Mutating a minibinder against a YgiT-type zinc finger protein

The target is a YgiT-type zinc finger protein from Paenibacillus, or possibly one domain of it. The site is a mostly helical surface where nonpolar side chains lie among charged and polar ones.

Target sequence: MYTRCICDHYMDITVRTVVHARTIHIHRVPVVTCVSCGRSELLTFVKKDVAALIHSRMDMIAENPLALGKAPLHVSFDEQNELASVIASLLDEEESDDMLSRLECRIAERVNQLLDLYLFARTCNDKLWMDELQCRLKQISGFSFESYRVKIS

Starting binder, 71 residues: QLFSATGRYELTESFKAEAKGREFEVYIFRSKSPANPLAFATLIDSEGNLYMLVGNDDDIRKIIKEFLRSL

Computed backbone of the complex, before any changes:
């Protein structure tokens, strides 16, 4: 049960920019906000992936400090993560009705596409591609909205 | 382009499993078509490692059990 589930109120899913150390701007990161208490935090399912992206980009800065100059590094998280890609794409649409139902459908579609590609990569004996597809499946498979549907019970 | 035109698989089961003191979240995706009885199992351990198992719809639970015993 998520913290806002204790408040027995709906959570709102949006995207926001995460700024780390004033040097890395990570755009279109999924966040949840309780509509009643106003608390906001990263979608739990993507927390480790966001942290990994920050560490990777900090390592790049440390290896080449002069190459970046003083300008911040910008990264689009929806280009790095399958769940974020689906959420951001859905939020770009102007429709607001049945948001959670539409998101469930889009996630199922994305998982199906990745599974089809996994079978194809296996047929090709392309182990690097299979490993990439497993990583992408990890980013999105297992996500559940039930922890965010507090009122249903 | 990576899209499937029809969504040939559905999530039919999710459950927790335990082996050798390790806990796994297990997800089984099964073909919607009786003529193509494929199934996929994704297993995610507490360290975040993902394992993919592929097999026949009838055999996928047996394949999962054999995998867990082989750890």
């Amino acid at each position: 049960m998520y913290t806002r589930c204790i408040c027995d109120h709906y959570m709102d899913i949006t995207v926001r920019t995460v700024v780390h150390a004033r040097t890395i701007h990570i755009h279109r990161v999924p966040v949840v906000t309780c509509v009643s208490c106003g608390r906001s935090e990263l979608l739990t399912f993507v927390k480790k992936d966001v942290a990994a992206l920050i560490h990777s980009r900090m390592d790049m800065i440390a290896e080449n400090p002069l190459a970046l100059g003083k300008a911040p590094l910008h990264v689009s998280f929806d280009e790095q993560n399958e769940l974020a890609s689906v959420i951001a794409s859905l939020l770009d649409e102007e429709e607001s009705d049945d948001m959670l139902s539409r998101l469930e459908c889009r996630i199922a579609e994305r998982v199906n596409q990745l599974l089809d590609l996994y079978l194809f990569a296996r047929t090709c004996n392309d182990k690097l591609w299979m490993d990439e597809l497993q990583c992408r499946l990890k980013q999105i498979s297992g996500f559940s909205f039930e922890s965010y549907r507090v009122k249903i019970s | 382009q990576l899209f499937s035109a029809t969504g040939r698989y559905e999530l039919t089961e999710s459950f927790k499993a335990e082996a050798k003191g390790r806990e796994f979240e297990v997800y089984i995706f099964r073909s919607k078509s009786p003529a193509n009885p494929l199934a996929f199992a994704t297993l995610i351990d507490s360290e975040g490692n993902l394992y993919m198992l592929v097999g026949n719809d009838d055999d996928i639970r047996k394949i999962i059990k054999e995998f867990l015993r082989s750890l």

All structures and effects here come from computer predictions, with nothing measured. Each mutant is compared with the parent sequence, meaning the best design so far.

The binder meets the site with a sheet of four strands. At one edge, its Arg8 forms a salt bridge with target Asp116, and its Tyr9 hydrogen-bonds to the same residue. Both also make backbone hydrogen bonds to target Asn112. Across the sheet, binder Phe29 and Phe40 cover target Leu115, while binder Leu50, Met52 and Val54 lie against target Tyr118, Arg122, Gln134 and Lys138.

In the model, S4H renders the binder no more or less sticky toward the target. The binder's Ser4, in a loop, only grazes target Gln113, and histidine finds no lasting partner. Little is at stake here, and the parent sequence stays.

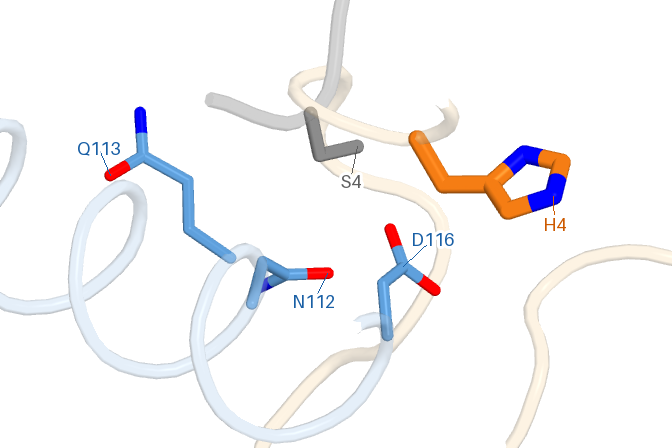
S4H near target Asn112, Gln113 and Asp116, with the old side chain gray, the new one orange and target residues blue. Dashes in these pictures mark polar contacts in a single prediction; some don't hold up in repeat predictions, and the text doesn't count them.

The bottom line on F3R/F29V/M52H/V54Q is poorer predicted binding, so it is dropped. The mutant has no reliable bound arrangement to inspect. In the parent, binder Phe29 covers target Val111 and Leu115, Met52 meets Tyr118 and Gln134, and Val54 meets Tyr118 and Arg122. Shrinking the first and making the others polar plausibly weakens the nonpolar face, though no single mutation can be blamed.

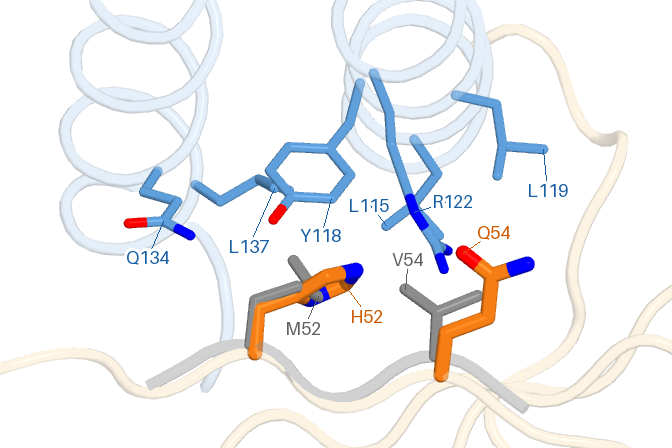
M52H/V54Q laid onto the parent's pose, near target Tyr118, Arg122 and Gln134.

With L2A/V54S, the binder is likely poorer than the parent sequence, which stands. Again the model cannot place it with confidence. Binder Leu2 has no stable contact to lose, so suspicion falls on Ser54, which is smaller and more polar than the valine that rests against target Tyr118 and Arg122.

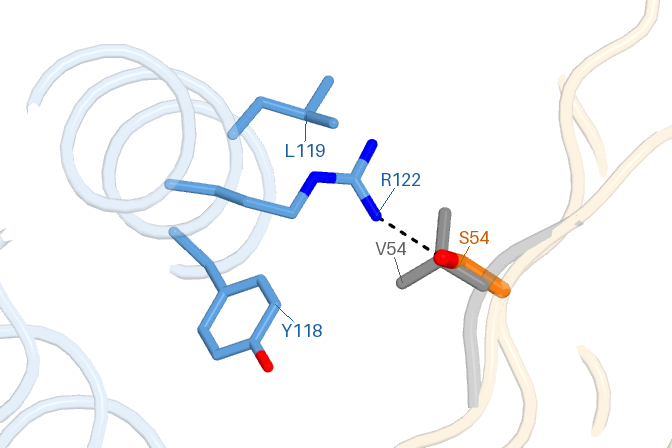
V54S beside target Tyr118, Leu119 and Arg122.

Y9W yields a binder predicted to grip the target more firmly, and it becomes the parent sequence. On the first strand, tryptophan keeps tyrosine's hydrogen bonds and its packing against target Asn112 and Leu115, and also reaches Leu119. The larger indole ring probably helps by covering more nonpolar surface while still offering a donor to target Asp116. Elsewhere, binder Phe40 gains target Tyr118, and binder Met52 gains target Leu137.

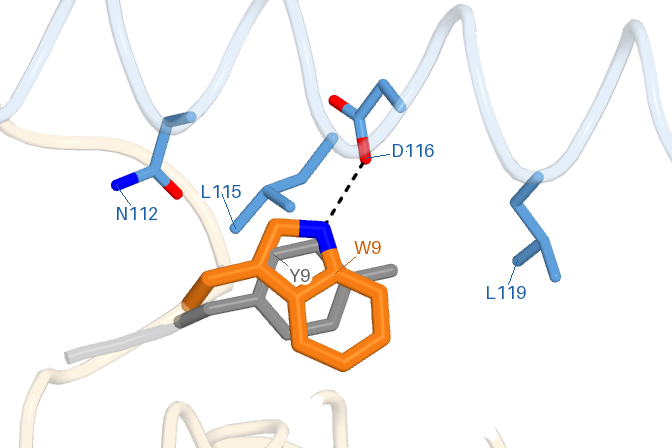
Y9W among target Asn112, Leu115, Asp116 and Leu119.

The L50Q/V54F variant seems, by prediction, to bind less strongly and is set aside. On the fourth strand, Gln50 gives up leucine's contact with target Leu137, but touches Phe45 and hydrogen-bonds to the backbone of Lys138. Binder Phe54 reaches target Tyr118 as well as Arg122. New contacts need not mean a better fit: burying a polar amide or accommodating a bulky ring may cost more than it returns.

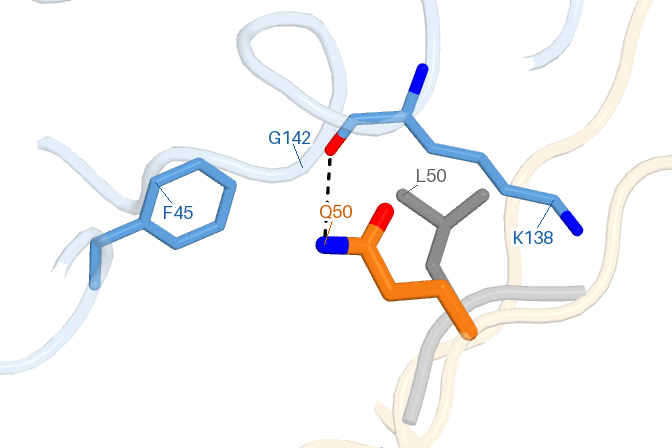
L50Q near target Phe45, Lys138 and Gly142, with the old binder laid onto the new pose.

Y27M/F40I/T42L/K65E renders the modelled binder stickier, and all four mutations carry forward. The binder's flexible Met27 lies against target Ser141 as well as Gly142. Its Ile40 keeps target Leu115 and Leu119 but loses Tyr118, its Leu42 newly brushes Leu115, Leu137 and Ser141, and its Glu65 stays off the interface. Binder Phe3 also picks up target Cys105, and Val54 picks up Leu119. Aliphatic side chains may fit this surface more snugly, but the credit belongs to the group.

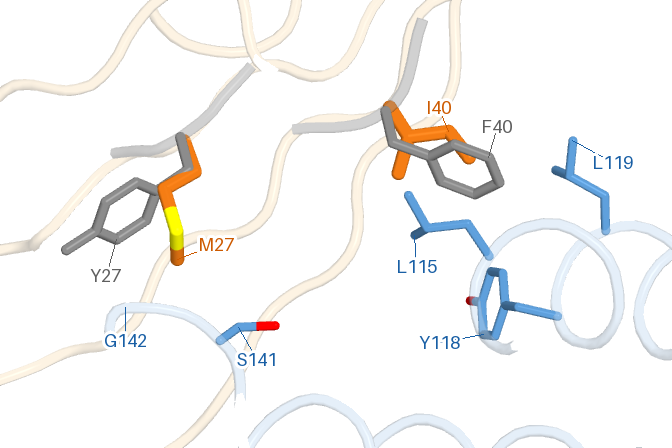
F40I and Y27M with target Leu115, Tyr118, Leu119, Ser141 and Gly142.

For M27V/S46N, the prediction is poorer binding, and the parent sequence is retained. Valine on the second strand appears too short to reach target Ser141 and Gly142, and binder Phe3 also leaves target Cys105. Binder position 46 only skims target Lys48 either way, making the lost reach the likelier cause.

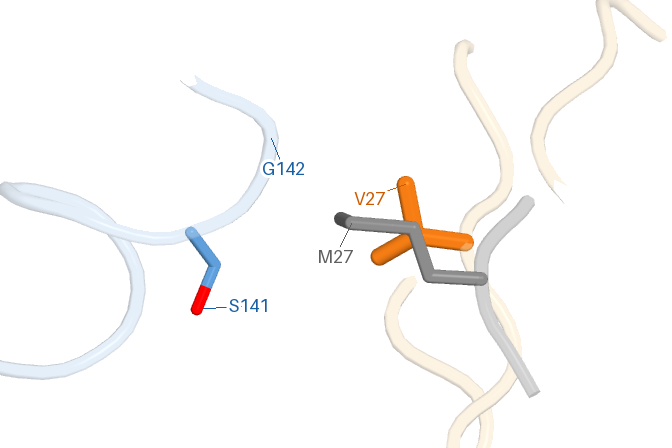
M27V opposite target Ser141 and Gly142.

K32R/M52V likely makes a better binder, and it takes over as the parent sequence. Binder Arg32 just reaches target Asn112, where lysine had no partner. Binder Val52 keeps target Tyr118 and Gln134 but loses Leu137. These contacts do not explain the gain, although valine's preference for strands could help steady the sheet.

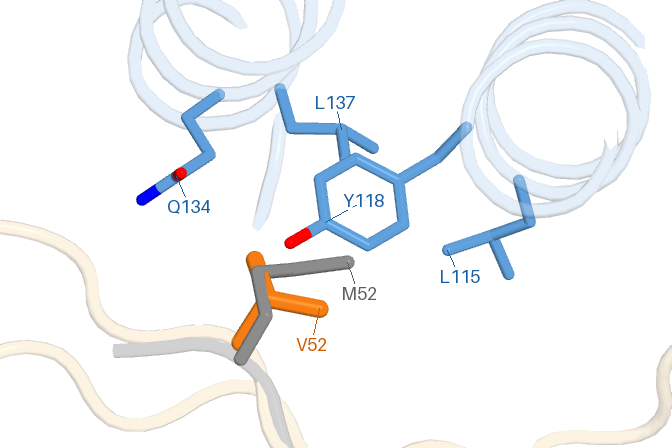
M52V near target Leu115, Tyr118, Gln134 and Leu137.

L2N/S33N/N36M/V54Q yields a binder expected to grip less firmly, so it goes no further. The three loop positions make almost no contact before or after. Binder Gln54 trades valine's packing on target Leu119 and Arg122 for a hydrogen bond to Arg122. That may be a poor exchange, since water competes well for exposed hydrogen bonds.

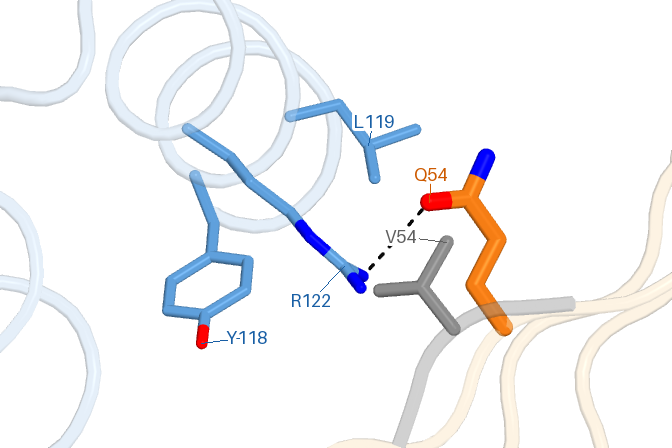
V54Q beside target Tyr118, Leu119 and Arg122.

In the prediction, the R8Q variant binds about as strongly as the parent sequence, which is kept. Glutamine preserves the backbone bond to target Asn112 and replaces the salt bridge to Asp116 with a neutral hydrogen bond. A positive charge therefore appears dispensable here.

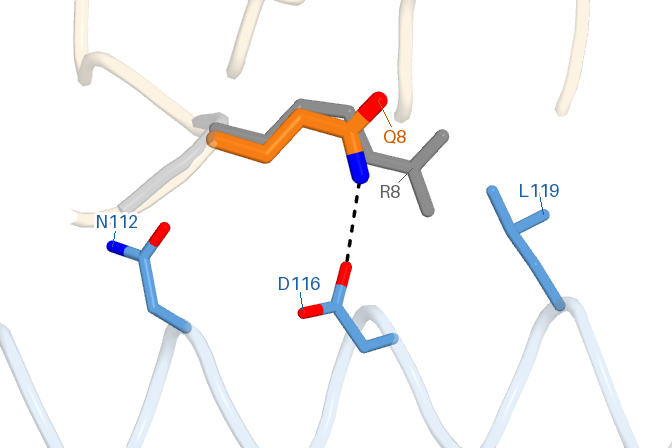
R8Q facing target Asn112, Asp116 and Leu119.

E47K leaves the computed stickiness unchanged and is not adopted. Reversing a charge near target Lys48 might be expected to matter, but this binder loop residue makes only glancing contact in either form, and solvent probably screens the charges.

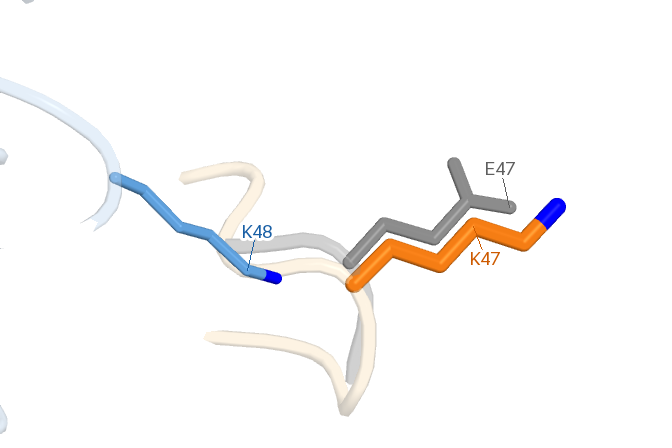
E47K near target Lys48.

The verdict on R8M/E25K/F29M/L42I is poorer predicted binding, and the parent sequence holds. Binder Met8 keeps the backbone bond to target Asn112 but has no polar group for Asp116. Binder Met29 loses target Val111, Ile42 shifts from Leu137 to Leu115, and Lys25 loses a faint touch on Gly142. The unmutated binder Met27 also leaves target Ser141 and Gly142. Any of these losses could contribute.

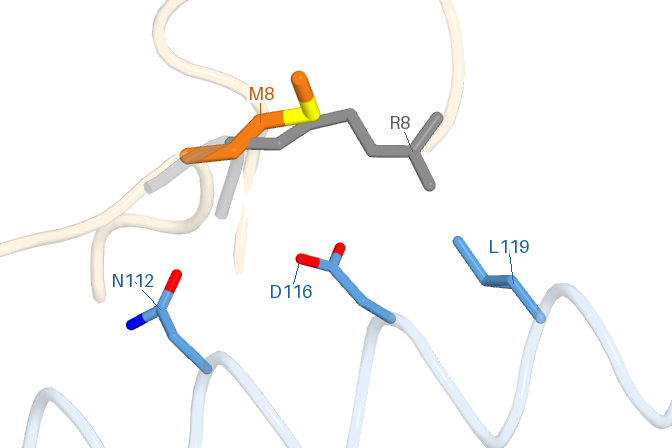
R8M with target Asn112, Asp116 and Leu119.

L2N/N56E likely gives a binder on par with the parent sequence and is left behind. Neither position engages the target steadily, before or after. This tolerance suggests that L2N was not the problem when it accompanied V54Q.

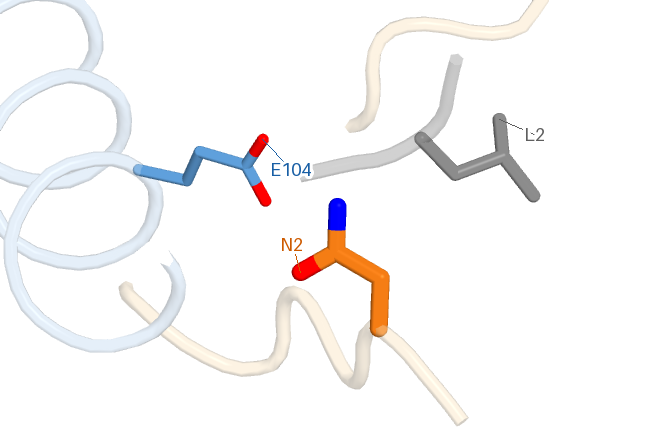
L2N near target Glu104, with the old binder laid onto the new pose.

F29Y/N49E yields a firmer predicted grip and becomes the parent sequence. Binder Tyr29 covers target Val111 and Leu115, just as phenylalanine does. Binder Glu49, like the asparagine it replaces, only grazes target Lys138. Attraction between those opposite charges is conceivable, but the unchanged contacts leave the gain unexplained.

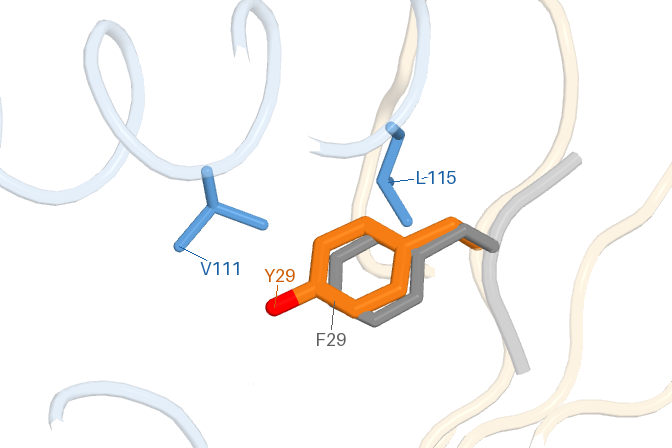
F29Y against target Val111 and Leu115.

The L38I/S46D variant is predicted to bind about as strongly, so the parent sequence remains. Binder position 38 now sits at the fringe of target Leu119, where either isomer seems to serve, and position 46 has no stable partner.

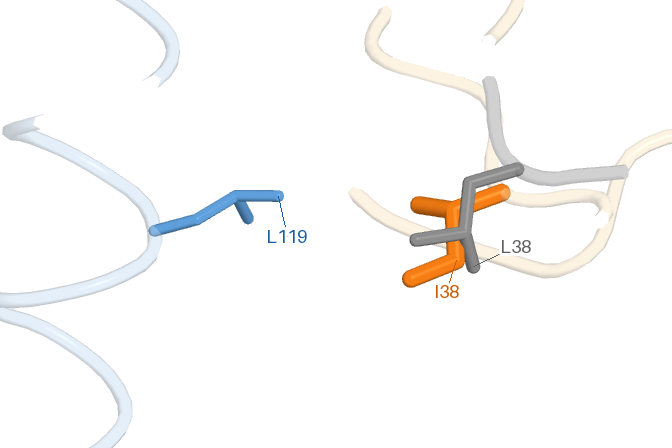
L38I beside target Leu119.

R22M/E23T makes the modelled binder neither more nor less sticky and is not kept. Both positions lie on the second strand, clear of the target, so removing their charges presumably leaves the interface alone.

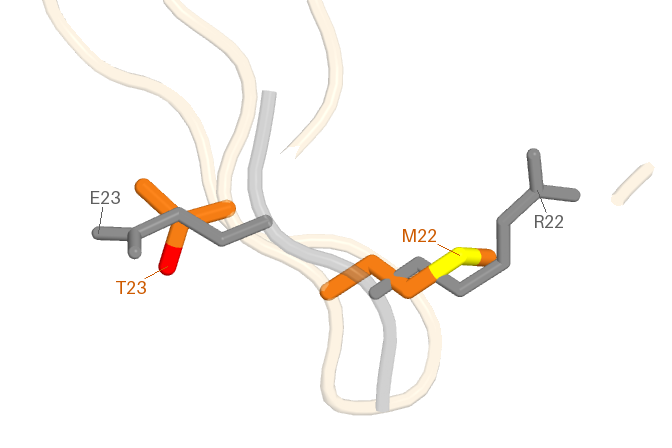
R22M/E23T, with no target residue close enough to draw.

The result for R8K/L42A is far poorer predicted binding, and it is discarded. No trustworthy complex emerges. Lysine keeps the charge but may not reproduce arginine's geometry at target Asp116, while alanine removes most of the side chain that meets target Leu137. Since glutamine is tolerated at binder position 8, a cavity at 42 is a reasonable suspect, but neither mutation is tested alone.

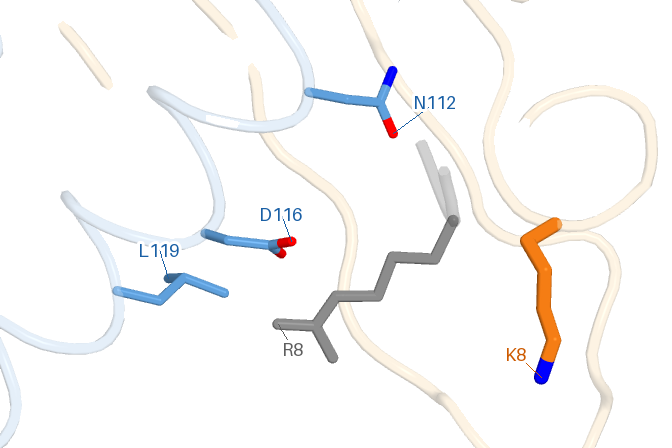
R8K laid onto the parent's pose, near target Asn112, Asp116 and Leu119.

E47I/L50I is likely on par with the parent sequence, which stays. Binder Ile50 retains the packing on target Gln134, Leu137 and Lys138. Its backbone bond to Gln134 goes, while binder Gly48 gains one to Lys138, and Ile47 loses only a marginal contact with target Lys48. Preserved nonpolar bulk at 50 probably accounts for the tolerance.

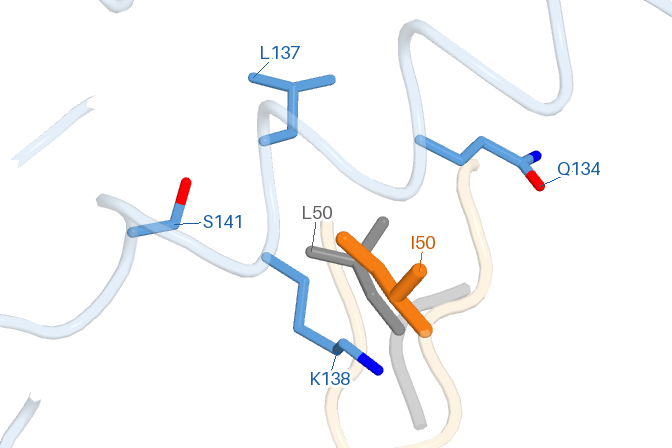
L50I among target Gln134, Leu137, Lys138 and Ser141.

The best design overall carries Y9W/Y27M/F29Y/K32R/F40I/T42L/N49E/M52V/K65E. It is predicted to bind far better than the start, with a confidently modelled interface.

Final binder: QLFSATGRWELTESFKAEAKGREFEVMIYRSRSPANPLAIALLIDSEGELYVLVGNDDDIRKIIEEFLRSL

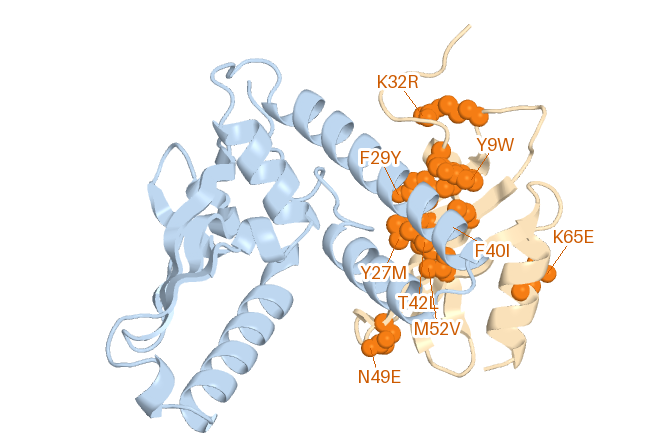
The final complex, with the target pale blue, the binder pale orange and side chains that differ from the start as orange spheres.

For this target, the predictions favor a largely nonpolar sheet with a hydrogen-bonding edge. The clearest preference is tryptophan at binder position 9, covering target Leu115 and Leu119 while bonding to Asp116. Position 8 appears to want a suitable donor for Asp116, with arginine or glutamine serving, and both positions keep their backbone bonds to target Asn112.

The remaining preferences come from combined mutations and are less certain. They favor an aromatic ring at binder position 29 over target Val111 and Leu115, and methionine's reach at 27 toward Ser141 and Gly142. Isoleucine at binder position 40 suits target Leu115 and Leu119, while leucine at 42 and leucine or isoleucine at 50 cover Leu137. Valines at binder positions 52 and 54 suit the surface around target Tyr118 and Arg122. The predictions argue against shortening 27 or 42, losing the ring at 29, making 50, 52 or 54 polar, or enlarging 54, even when the change brings a new contact.